Client: What are the two sequences?

Consultant: The target is an ESAT-6-like protein from an unclassified Sarcina, possibly a single domain of it: MKTAGQISMNYREAIQQARDLDTLADKVRSTANDKVEQSMQVLSSGWKGNNASEFLRKYGQLKQQILDSAKELNAIADDIRRTAKIVYDAEMAALRIAQTRKA

The starting binder is an antibody Fv: VH: QVQLVQSGAEVKKPGASVKVSCKASGYNFTKSDIVWVRQAPGQGLEWMGDLEIEGDIKFYSENFKGRVTMTRDTSTSTVYMELSSLRSEDTAVYYCARLNEYTGVLLHWGQGTLVTVSS VL: DIQMTQSPSSLSASVGDRVTITCQASQDINKRLSWYQQKPGKAPKLLIYYTDLLLDGVPSRFSGSGSGQDYTLTISSLQPEDFATYYCLQYNKLPWTFGQGTKLEIK

Folding the sequences together gives this model.
Amino acid sequence: MKTAGQISMNYREAIQQARDLDTLADKVRSTANDKVEQSMQVLSSGWKGNNASEFLRKYGQLKQQILDSAKELNAIADDIRRTAKIVYDAEMAALRIAQTRKA
Amino acid sequence: QVQLVQSGAEVKKPGASVKVSCKASGYNFTKSDIVWVRQAPGQGLEWMGDLEIEGDIKFYSENFKGRVTMTRDTSTSTVYMELSSLRSEDTAVYYCARLNEYTGVLLHWGQGTLVTVSS
Amino acid sequence: DIQMTQSPSSLSASVGDRVTITCQASQDINKRLSWYQQKPGKAPKLLIYYTDLLLDGVPSRFSGSGSGQDYTLTISSLQPEDFATYYCLQYNKLPWTFGQGTKLEIK
Repeated sequence: MKTAGQISMNYREAIQQARDLDTLADKVRSTANDKVEQSMQVLSSGWKGNNASEFLRKYGQLKQQILDSAKELNAIADDIRRTAKIVYDAEMAALRIAQTRKA
Repeated sequence: QVQLVQSGAEVKKPGASVKVSCKASGYNFTKSDIVWVRQAPGQGLEWMGDLEIEGDIKFYSENFKGRVTMTRDTSTSTVYMELSSLRSEDTAVYYCARLNEYTGVLLHWGQGTLVTVSS
Repeated sequence: DIQMTQSPSSLSASVGDRVTITCQASQDINKRLSWYQQKPGKAPKLLIYYTDLLLDGVPSRFSGSGSGQDYTLTISSLQPEDFATYYCLQYNKLPWTFGQGTKLEIK
């Protein structure tokens, strides 16, 4: 039987994993907004024509896909938070029932 | 703007208890944890515990387990830290700090509350 | 518990100097390290989290690096307002633990 302390620590570890995913999302956004955007500006200044325009359009789509991946990381983090709370509540309820039987 | 305003300085005798309040404003109170950190005079920082407000979920440092009680009043956006059985080594500045709900770091800090345990 | 050993404990430097402060963890903390600045009589102020992510509003002369057990705070060109005590904090596992602090003084 897990103790209340162990149940709480397991919950905290799951919350930490969710927070790490949100931090990773921040790093992914920073890459897209700083480095990918700067590369697009360099390419657009030095390359002309229909092929250059088409490449830059596709490169802009890549930037958006990277930003969309960051949103997915945030969504997974939120799912982890919700699941961690459900497990915490269930385990604490089971502990309360076991303690009531003991009394 | 985020603010954490703590109760005023206290002088206590050994064996007494102290209850420090921390009133939060400028953010969604229930969405962030409040962390307590203390600093003895001329010393570094020591984590005391973490209170998750919405779920009322508490994590205490083993060094303080049994002597620290953290509570909250969501109607006044206030958290409390009570330290019992005070000793002279408990003389410190006690800080509350807001934990960012996404990154898990201590983003905003209260002004600190000096607790002096004399004799 | 994870011990955080901060070096140096104090450092004298001149305005314009590049300074480096290190923290070593007793085990891998998976980049879950933050840096705080504290001036006398004031609460600590967050500068950097997750090793190298600069909080909005913190000057770009501050930077962080590291991985595993070894982490570094660098100030590239010291300004008068940077004289303070600096703390690292590991937030990988409870209990959270701070380094002992580094007092940065004017030379």

H: and L: mark the binder's heavy and light chains, each numbered sequentially, and unprefixed residues belong to the target. All structures and binding effects here are computed, and none is measured.

Client: What does the site look like?

Consultant: It is helical and rich in charge. H:Asp33 forms salt bridges with target Arg12 and Arg19, and H:Ile57 rests against Tyr11, Lys85 and Tyr88. On the light chain, L:Arg32 pairs with Asp20, L:Asp52 pairs with Lys27, and L:Tyr49 hydrogen-bonds to Asp26.

Client: Taking this design as the parent, what does lysine in place of H:Glu101, in CDR-H3, do?

Consultant: It underperforms in silico. The parent has a backbone hydrogen bond between this residue and target Arg81, whereas the variant cannot be placed reliably. Turning a negative charge positive near an arginine is a plausible cause.

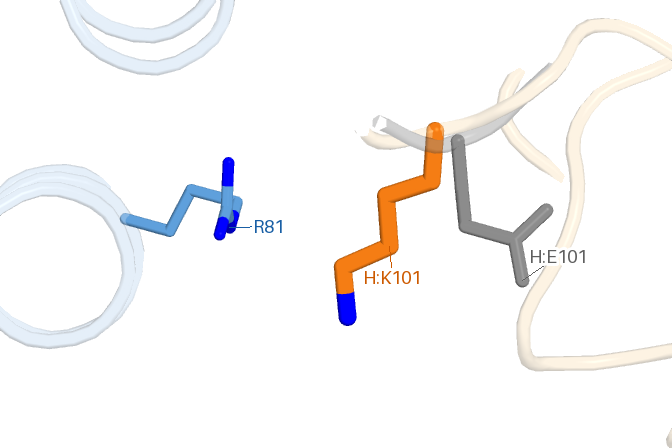
Lysine in place of H:Glu101 near target Arg81, with the old side chain gray, the new one orange and target residues blue. These views use one predicted model apiece and draw its polar contacts as dashes; the text follows the consensus of the predictions, so the two can differ.

Client: And glutamine in place of L:Leu94, in CDR-L3?

Consultant: That edit is computed to be unfavorable. The leucine lies against target Met9 and Arg12, and with glutamine the binding geometry becomes uncertain. A polar amide may be a poor match for methionine and the hydrocarbon stem of arginine.

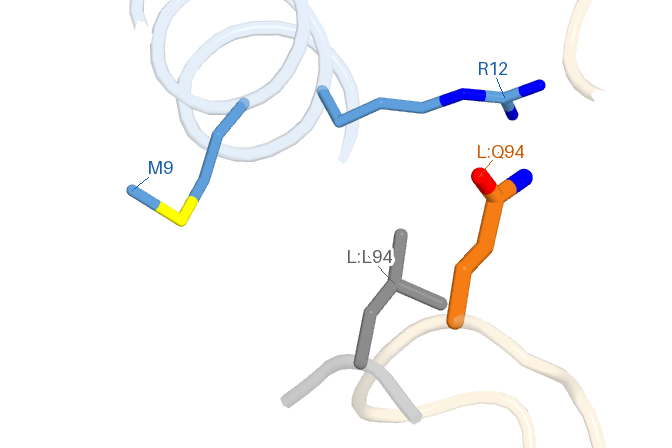
Glutamine in place of L:Leu94, with target Met9 and Arg12.

Client: What about glutamate in place of H:Thr103, glutamine in place of H:Gly104 and tyrosine in place of L:Leu53, together?

Consultant: The variant underperforms badly in silico and has no dependable pose. In the parent, H:Thr103 grazes target Arg19, Thr23 and Asp26, H:Gly104 grazes Arg19, and L:Leu53 leans on Lys27. Each replacement is larger, so crowding is possible, but no single edit can be blamed.

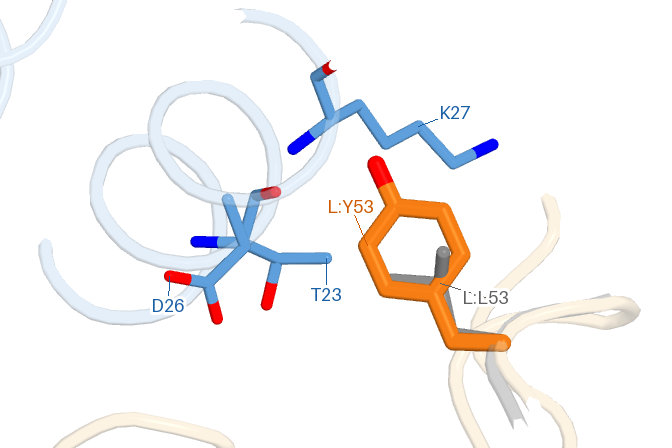
Tyrosine in place of L:Leu53, overlaid on the parent's pose, with target Thr23, Asp26 and Lys27.

Client: How does tryptophan in place of H:Tyr102 fare?

Consultant: It is expected to reduce affinity. This CDR-H3 tyrosine sits against target Asp22, while the tryptophan variant yields no trustworthy arrangement. The bigger ring system, lacking the hydroxyl, may fit this charged surface poorly.

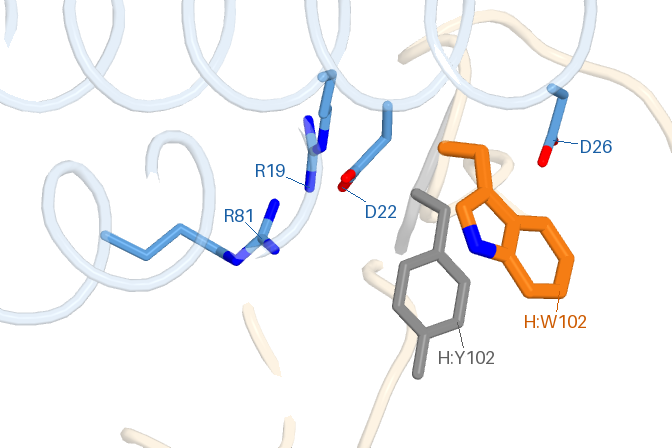
Tryptophan in place of H:Tyr102, with target Arg19, Asp22, Asp26 and Arg81.

Client: What about asparagine in place of L:Leu53, in CDR-L2?

Consultant: The computed result is essentially unchanged, so the parent stays. Asparagine keeps the contact with target Lys27 and adds a hydrogen bond to it, and L:Tyr91 now meets Gln16. The new bond may merely replace bonds that these groups would otherwise make with water.

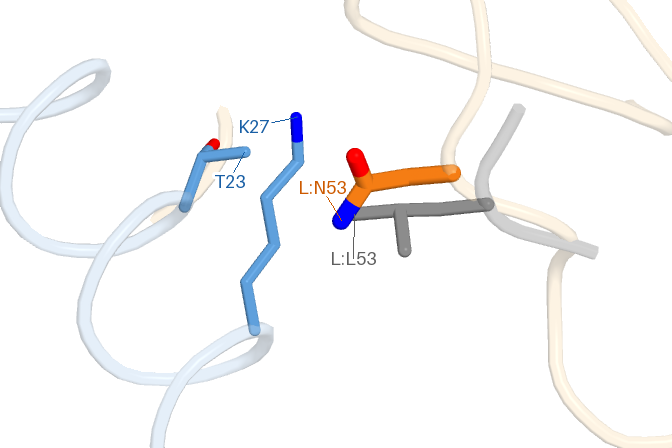
Asparagine in place of L:Leu53, with target Thr23 and Lys27.

Client: And phenylalanine in place of H:Gly55, in CDR-H2?

Consultant: This variant outperforms the parent in silico and takes its place. Glycine hardly reaches target Lys85, but the ring nestles against Tyr11, Lys85, Tyr88 and Asp89. Neighboring H:Glu54 also gains a salt bridge with Lys85. Filling this aromatic patch apparently outweighs the costs: H:Lys31 comes near the like-charged Lys85, H:Phe59 leaves Ser8, and H:Glu101 loses its backbone bond to Arg81.

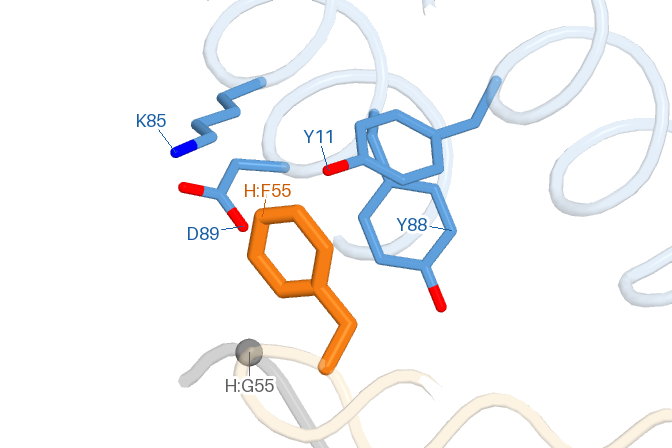
Phenylalanine in place of H:Gly55, with target Tyr11, Lys85, Tyr88 and Asp89.

Client: On that parent, what does proline in place of H:Thr103 do?

Consultant: It is computed to be unfavorable. Proline still brushes target Arg19 and Thr23 but no longer Asp26, and L:Tyr49 loses its hydrogen bond to Asp26. Contacts appear elsewhere, including H:Leu99 with Arg19, yet they seem not to compensate. Proline's rigid backbone may distort the loop.

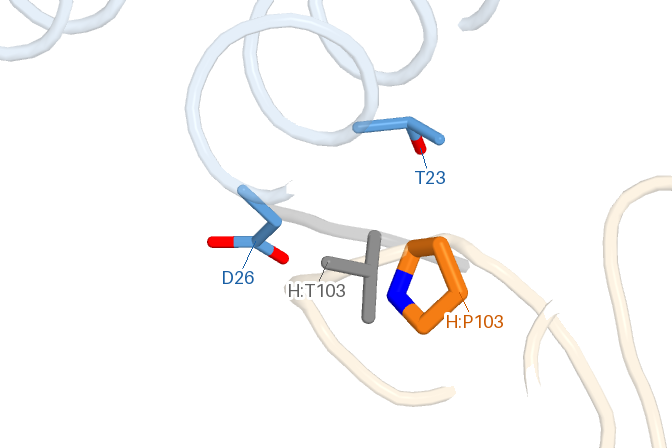
Proline in place of H:Thr103, with target Thr23 and Asp26.

Client: How does lysine in place of H:Glu101 behave with H:Phe55 present?

Consultant: Affinity is expected to fall. The glutamate only skims target Arg19 and Arg81 here, and the lysine gains a backbone hydrogen bond to Arg19. However, H:Glu54 loses its packing and salt bridge with Lys85, which suggests that the charge reversal shifts the binder's seating.

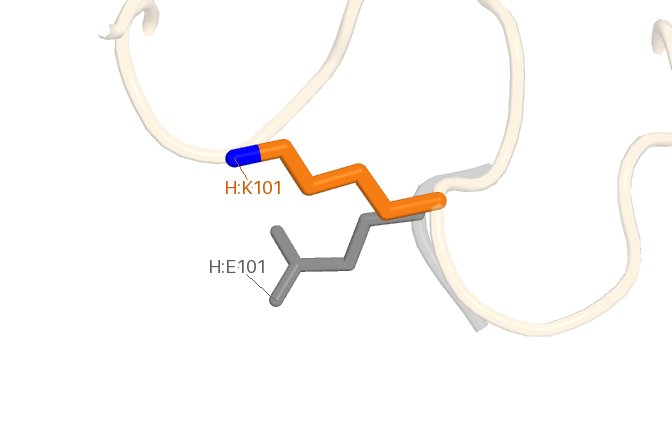
Lysine in place of H:Glu101, with no target residue close enough to draw.

Client: What about serine in place of H:Val105?

Consultant: It underperforms by a wide margin in silico. Neither residue makes a lasting contact with the target, and the only gain is H:Phe59 meeting Ser8, so the contacts do not explain the result. Valine might support the shape of CDR-H3 from within.

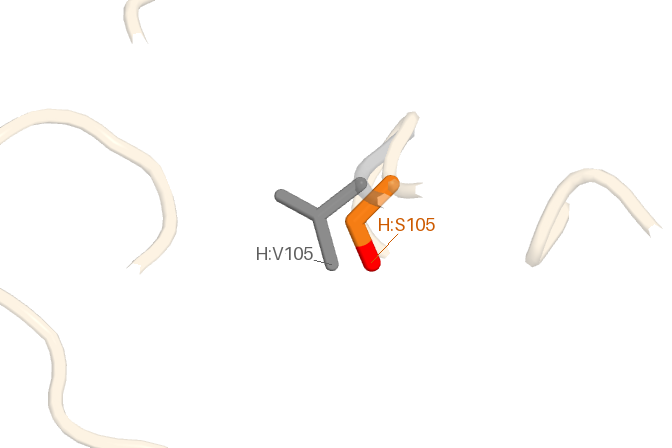
Serine in place of H:Val105, with no target residue close enough to draw.

Client: Suppose we combine tryptophan in place of H:Phe55, isoleucine in place of H:Tyr102 and tyrosine in place of L:Arg32?

Consultant: The combination is computed to be strongly unfavorable, with no reliable placement. It alters the ring in the target's Tyr11 and Tyr88 patch, the residue lying against Asp22 and Arg81, and the salt bridge to Asp20. This variant alone cannot show which edit matters.

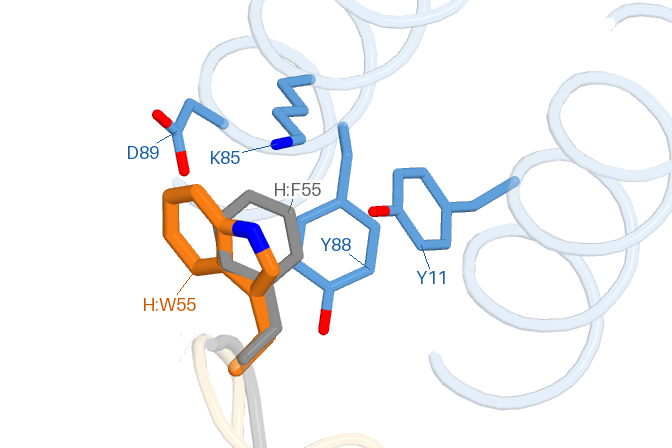
Tryptophan in place of H:Phe55, overlaid on the parent's pose, with target Tyr11, Lys85, Tyr88 and Asp89.

Client: And tyrosine in place of L:Arg32, in CDR-L1, by itself?

Consultant: It is expected to enhance affinity, and this variant becomes the parent. The salt bridge with target Asp20 gives way to a hydrogen bond. Tyrosine may satisfy the aspartate with a less flexible side chain that is easier to draw out of water. The previous variant's trouble therefore probably comes from its heavy-chain edits or from the combination.

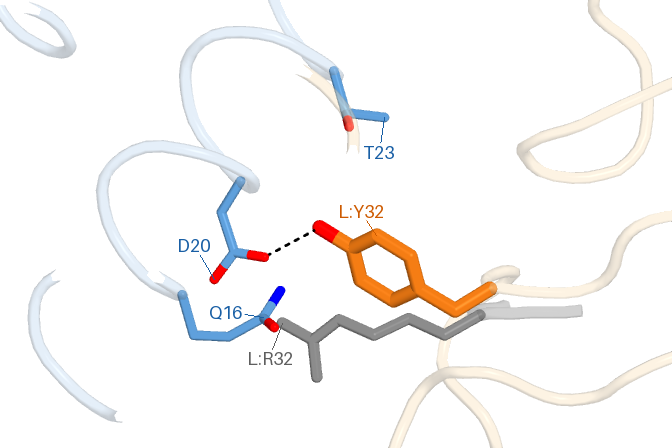
Tyrosine in place of L:Arg32, with target Gln16, Asp20 and Thr23.

Client: With L:Tyr32 included, what does lysine in place of H:Glu101 do?

Consultant: A large drop in affinity is predicted. A glancing contact again becomes a backbone hydrogen bond to target Arg19, and H:Glu52 and L:Tyr32 gain contacts. But the salt bridges from H:Asp33 to Arg19 and from H:Glu54 to Lys85 both disappear. Lysine underperforms on every parent tried, consistent with the nearby arginines disfavoring positive charge at this position.

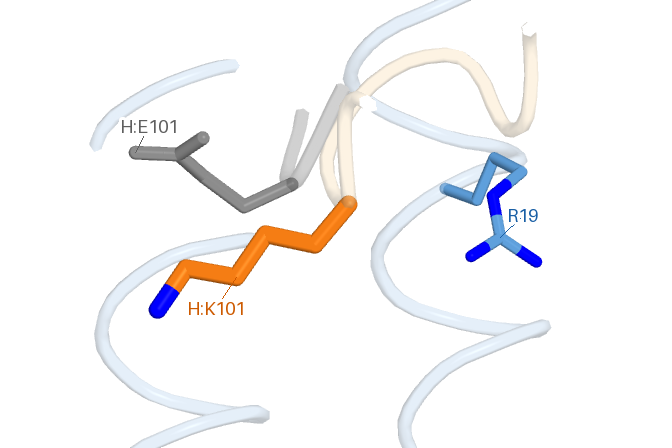
Lysine in place of H:Glu101, with target Arg19.

Client: What about asparagine in place of H:Asp33, in CDR-H1?

Consultant: That is computed to be highly unfavorable. Aspartate forms a salt bridge with target Arg19, and the asparagine variant has no convincing pose. The side chains are nearly the same size, so the negative charge is probably what matters.

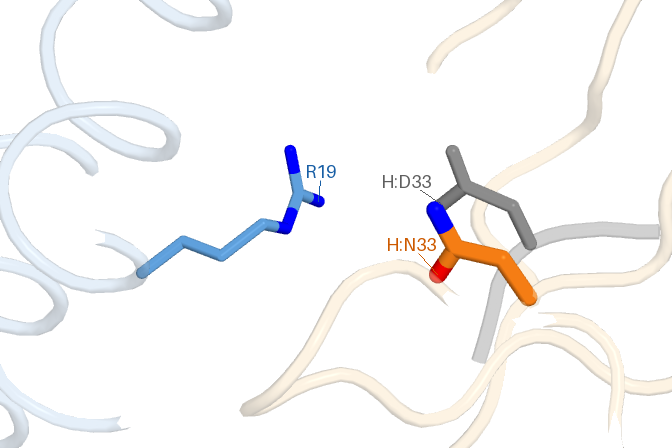
Asparagine in place of H:Asp33, with target Arg19.

Client: And leucine in place of L:Tyr32?

Consultant: The variant falls far behind the parent in silico, and its position on the target is uncertain. Leucine's side chain cannot supply tyrosine's hydrogen bond to target Asp20. Both arginine and tyrosine engage that aspartate, suggesting that this position needs a donor with enough reach.

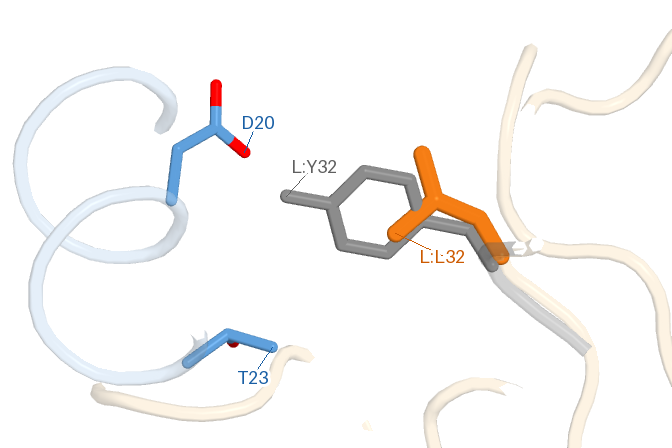
Leucine in place of L:Tyr32, overlaid on the parent's pose, with target Asp20 and Thr23.

Client: What happens with tyrosine in place of H:Phe55, glycine in place of H:Asn100 and lysine in place of H:Tyr102?

Consultant: Together they are computed to be favorable, and the new parent carries all three. H:Tyr55 keeps the ring's contacts and adds a hydrogen bond to target Asp89. H:Gly100 lightly touches Arg19, where asparagine had no stable target contact, and H:Glu101 gains a backbone bond to Arg19. H:Lys102 still lies against Asp22, a complementary charge, though it is also near positive Arg81. The credit cannot be divided among these edits.

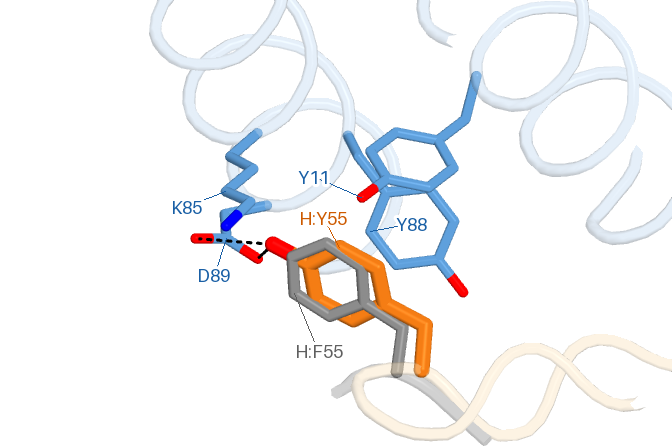
Tyrosine in place of H:Phe55, with target Tyr11, Lys85, Tyr88 and Asp89.

Client: How about arginine in place of L:Tyr50, in CDR-L2?

Consultant: It underperforms in silico, so the parent stands. Arginine keeps tyrosine's contact with target Thr23 and adds a salt bridge to Asp20, while H:Lys102 is no longer close to Arg81. However, the arginine brings its positive charge near Lys27. That repulsion, or the loss of the ring, may outweigh the new pairing.

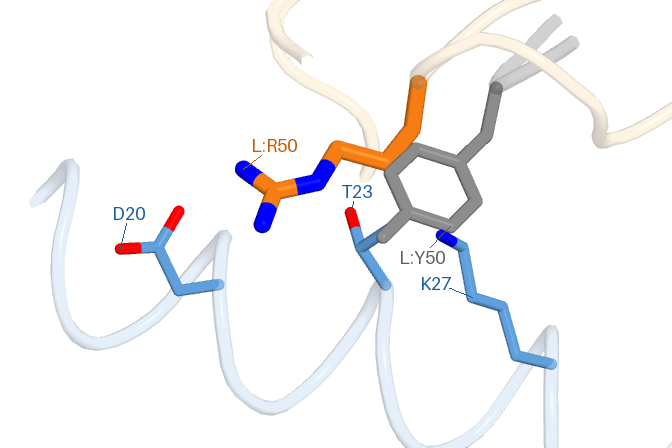
Arginine in place of L:Tyr50, with target Asp20, Thr23 and Lys27.

Client: Which design is best overall?

Consultant: The one carrying H:Tyr55, H:Gly100, H:Lys102 and L:Tyr32. It far outperforms the start in silico, and its interface is predicted with confidence. Its sequence is: VH: QVQLVQSGAEVKKPGASVKVSCKASGYNFTKSDIVWVRQAPGQGLEWMGDLEIEYDIKFYSENFKGRVTMTRDTSTSTVYMELSSLRSEDTAVYYCARLGEKTGVLLHWGQGTLVTVSS VL: DIQMTQSPSSLSASVGDRVTITCQASQDINKYLSWYQQKPGKAPKLLIYYTDLLLDGVPSRFSGSGSGQDYTLTISSLQPEDFATYYCLQYNKLPWTFGQGTKLEIK

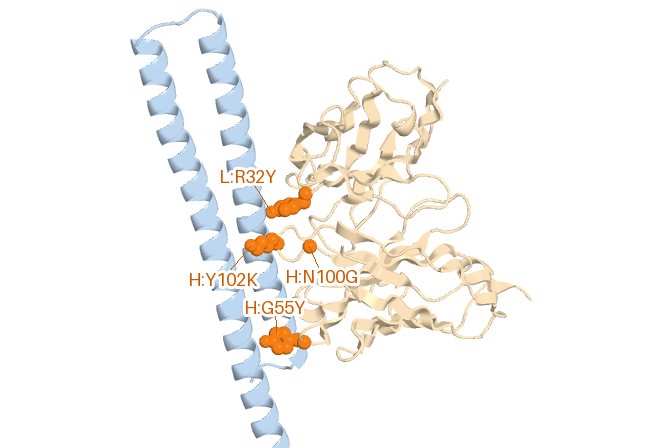
The final complex, with the target pale blue, the binder pale orange and side chains that differ from the start as orange spheres.

Client: So what does this target want from a binder?

Consultant: The predictions favor an aromatic ring at H:55, phenylalanine or tyrosine, against target Tyr11, Lys85, Tyr88 and Asp89. They also favor aspartate at H:33 for Arg19 and a hydrogen-bond donor at L:32, preferably tyrosine, for Asp20. The modelled interface further draws on H:Glu54 with Lys85, L:Asp52 with Lys27 and L:Tyr49 with Asp26, though these residues are not varied. H:Gly100 and H:Lys102 are supported only alongside H:Tyr55, while L:53 accepts leucine or asparagine.

The predictions argue against lysine at H:101, arginine at L:50, tryptophan at H:102, proline at H:103, and polar replacements for H:Val105 or L:Leu94. Above all, they favor keeping partners for Arg19 and Asp20, and weighing any new charge against all its neighbors, since an added salt bridge need not improve computed affinity.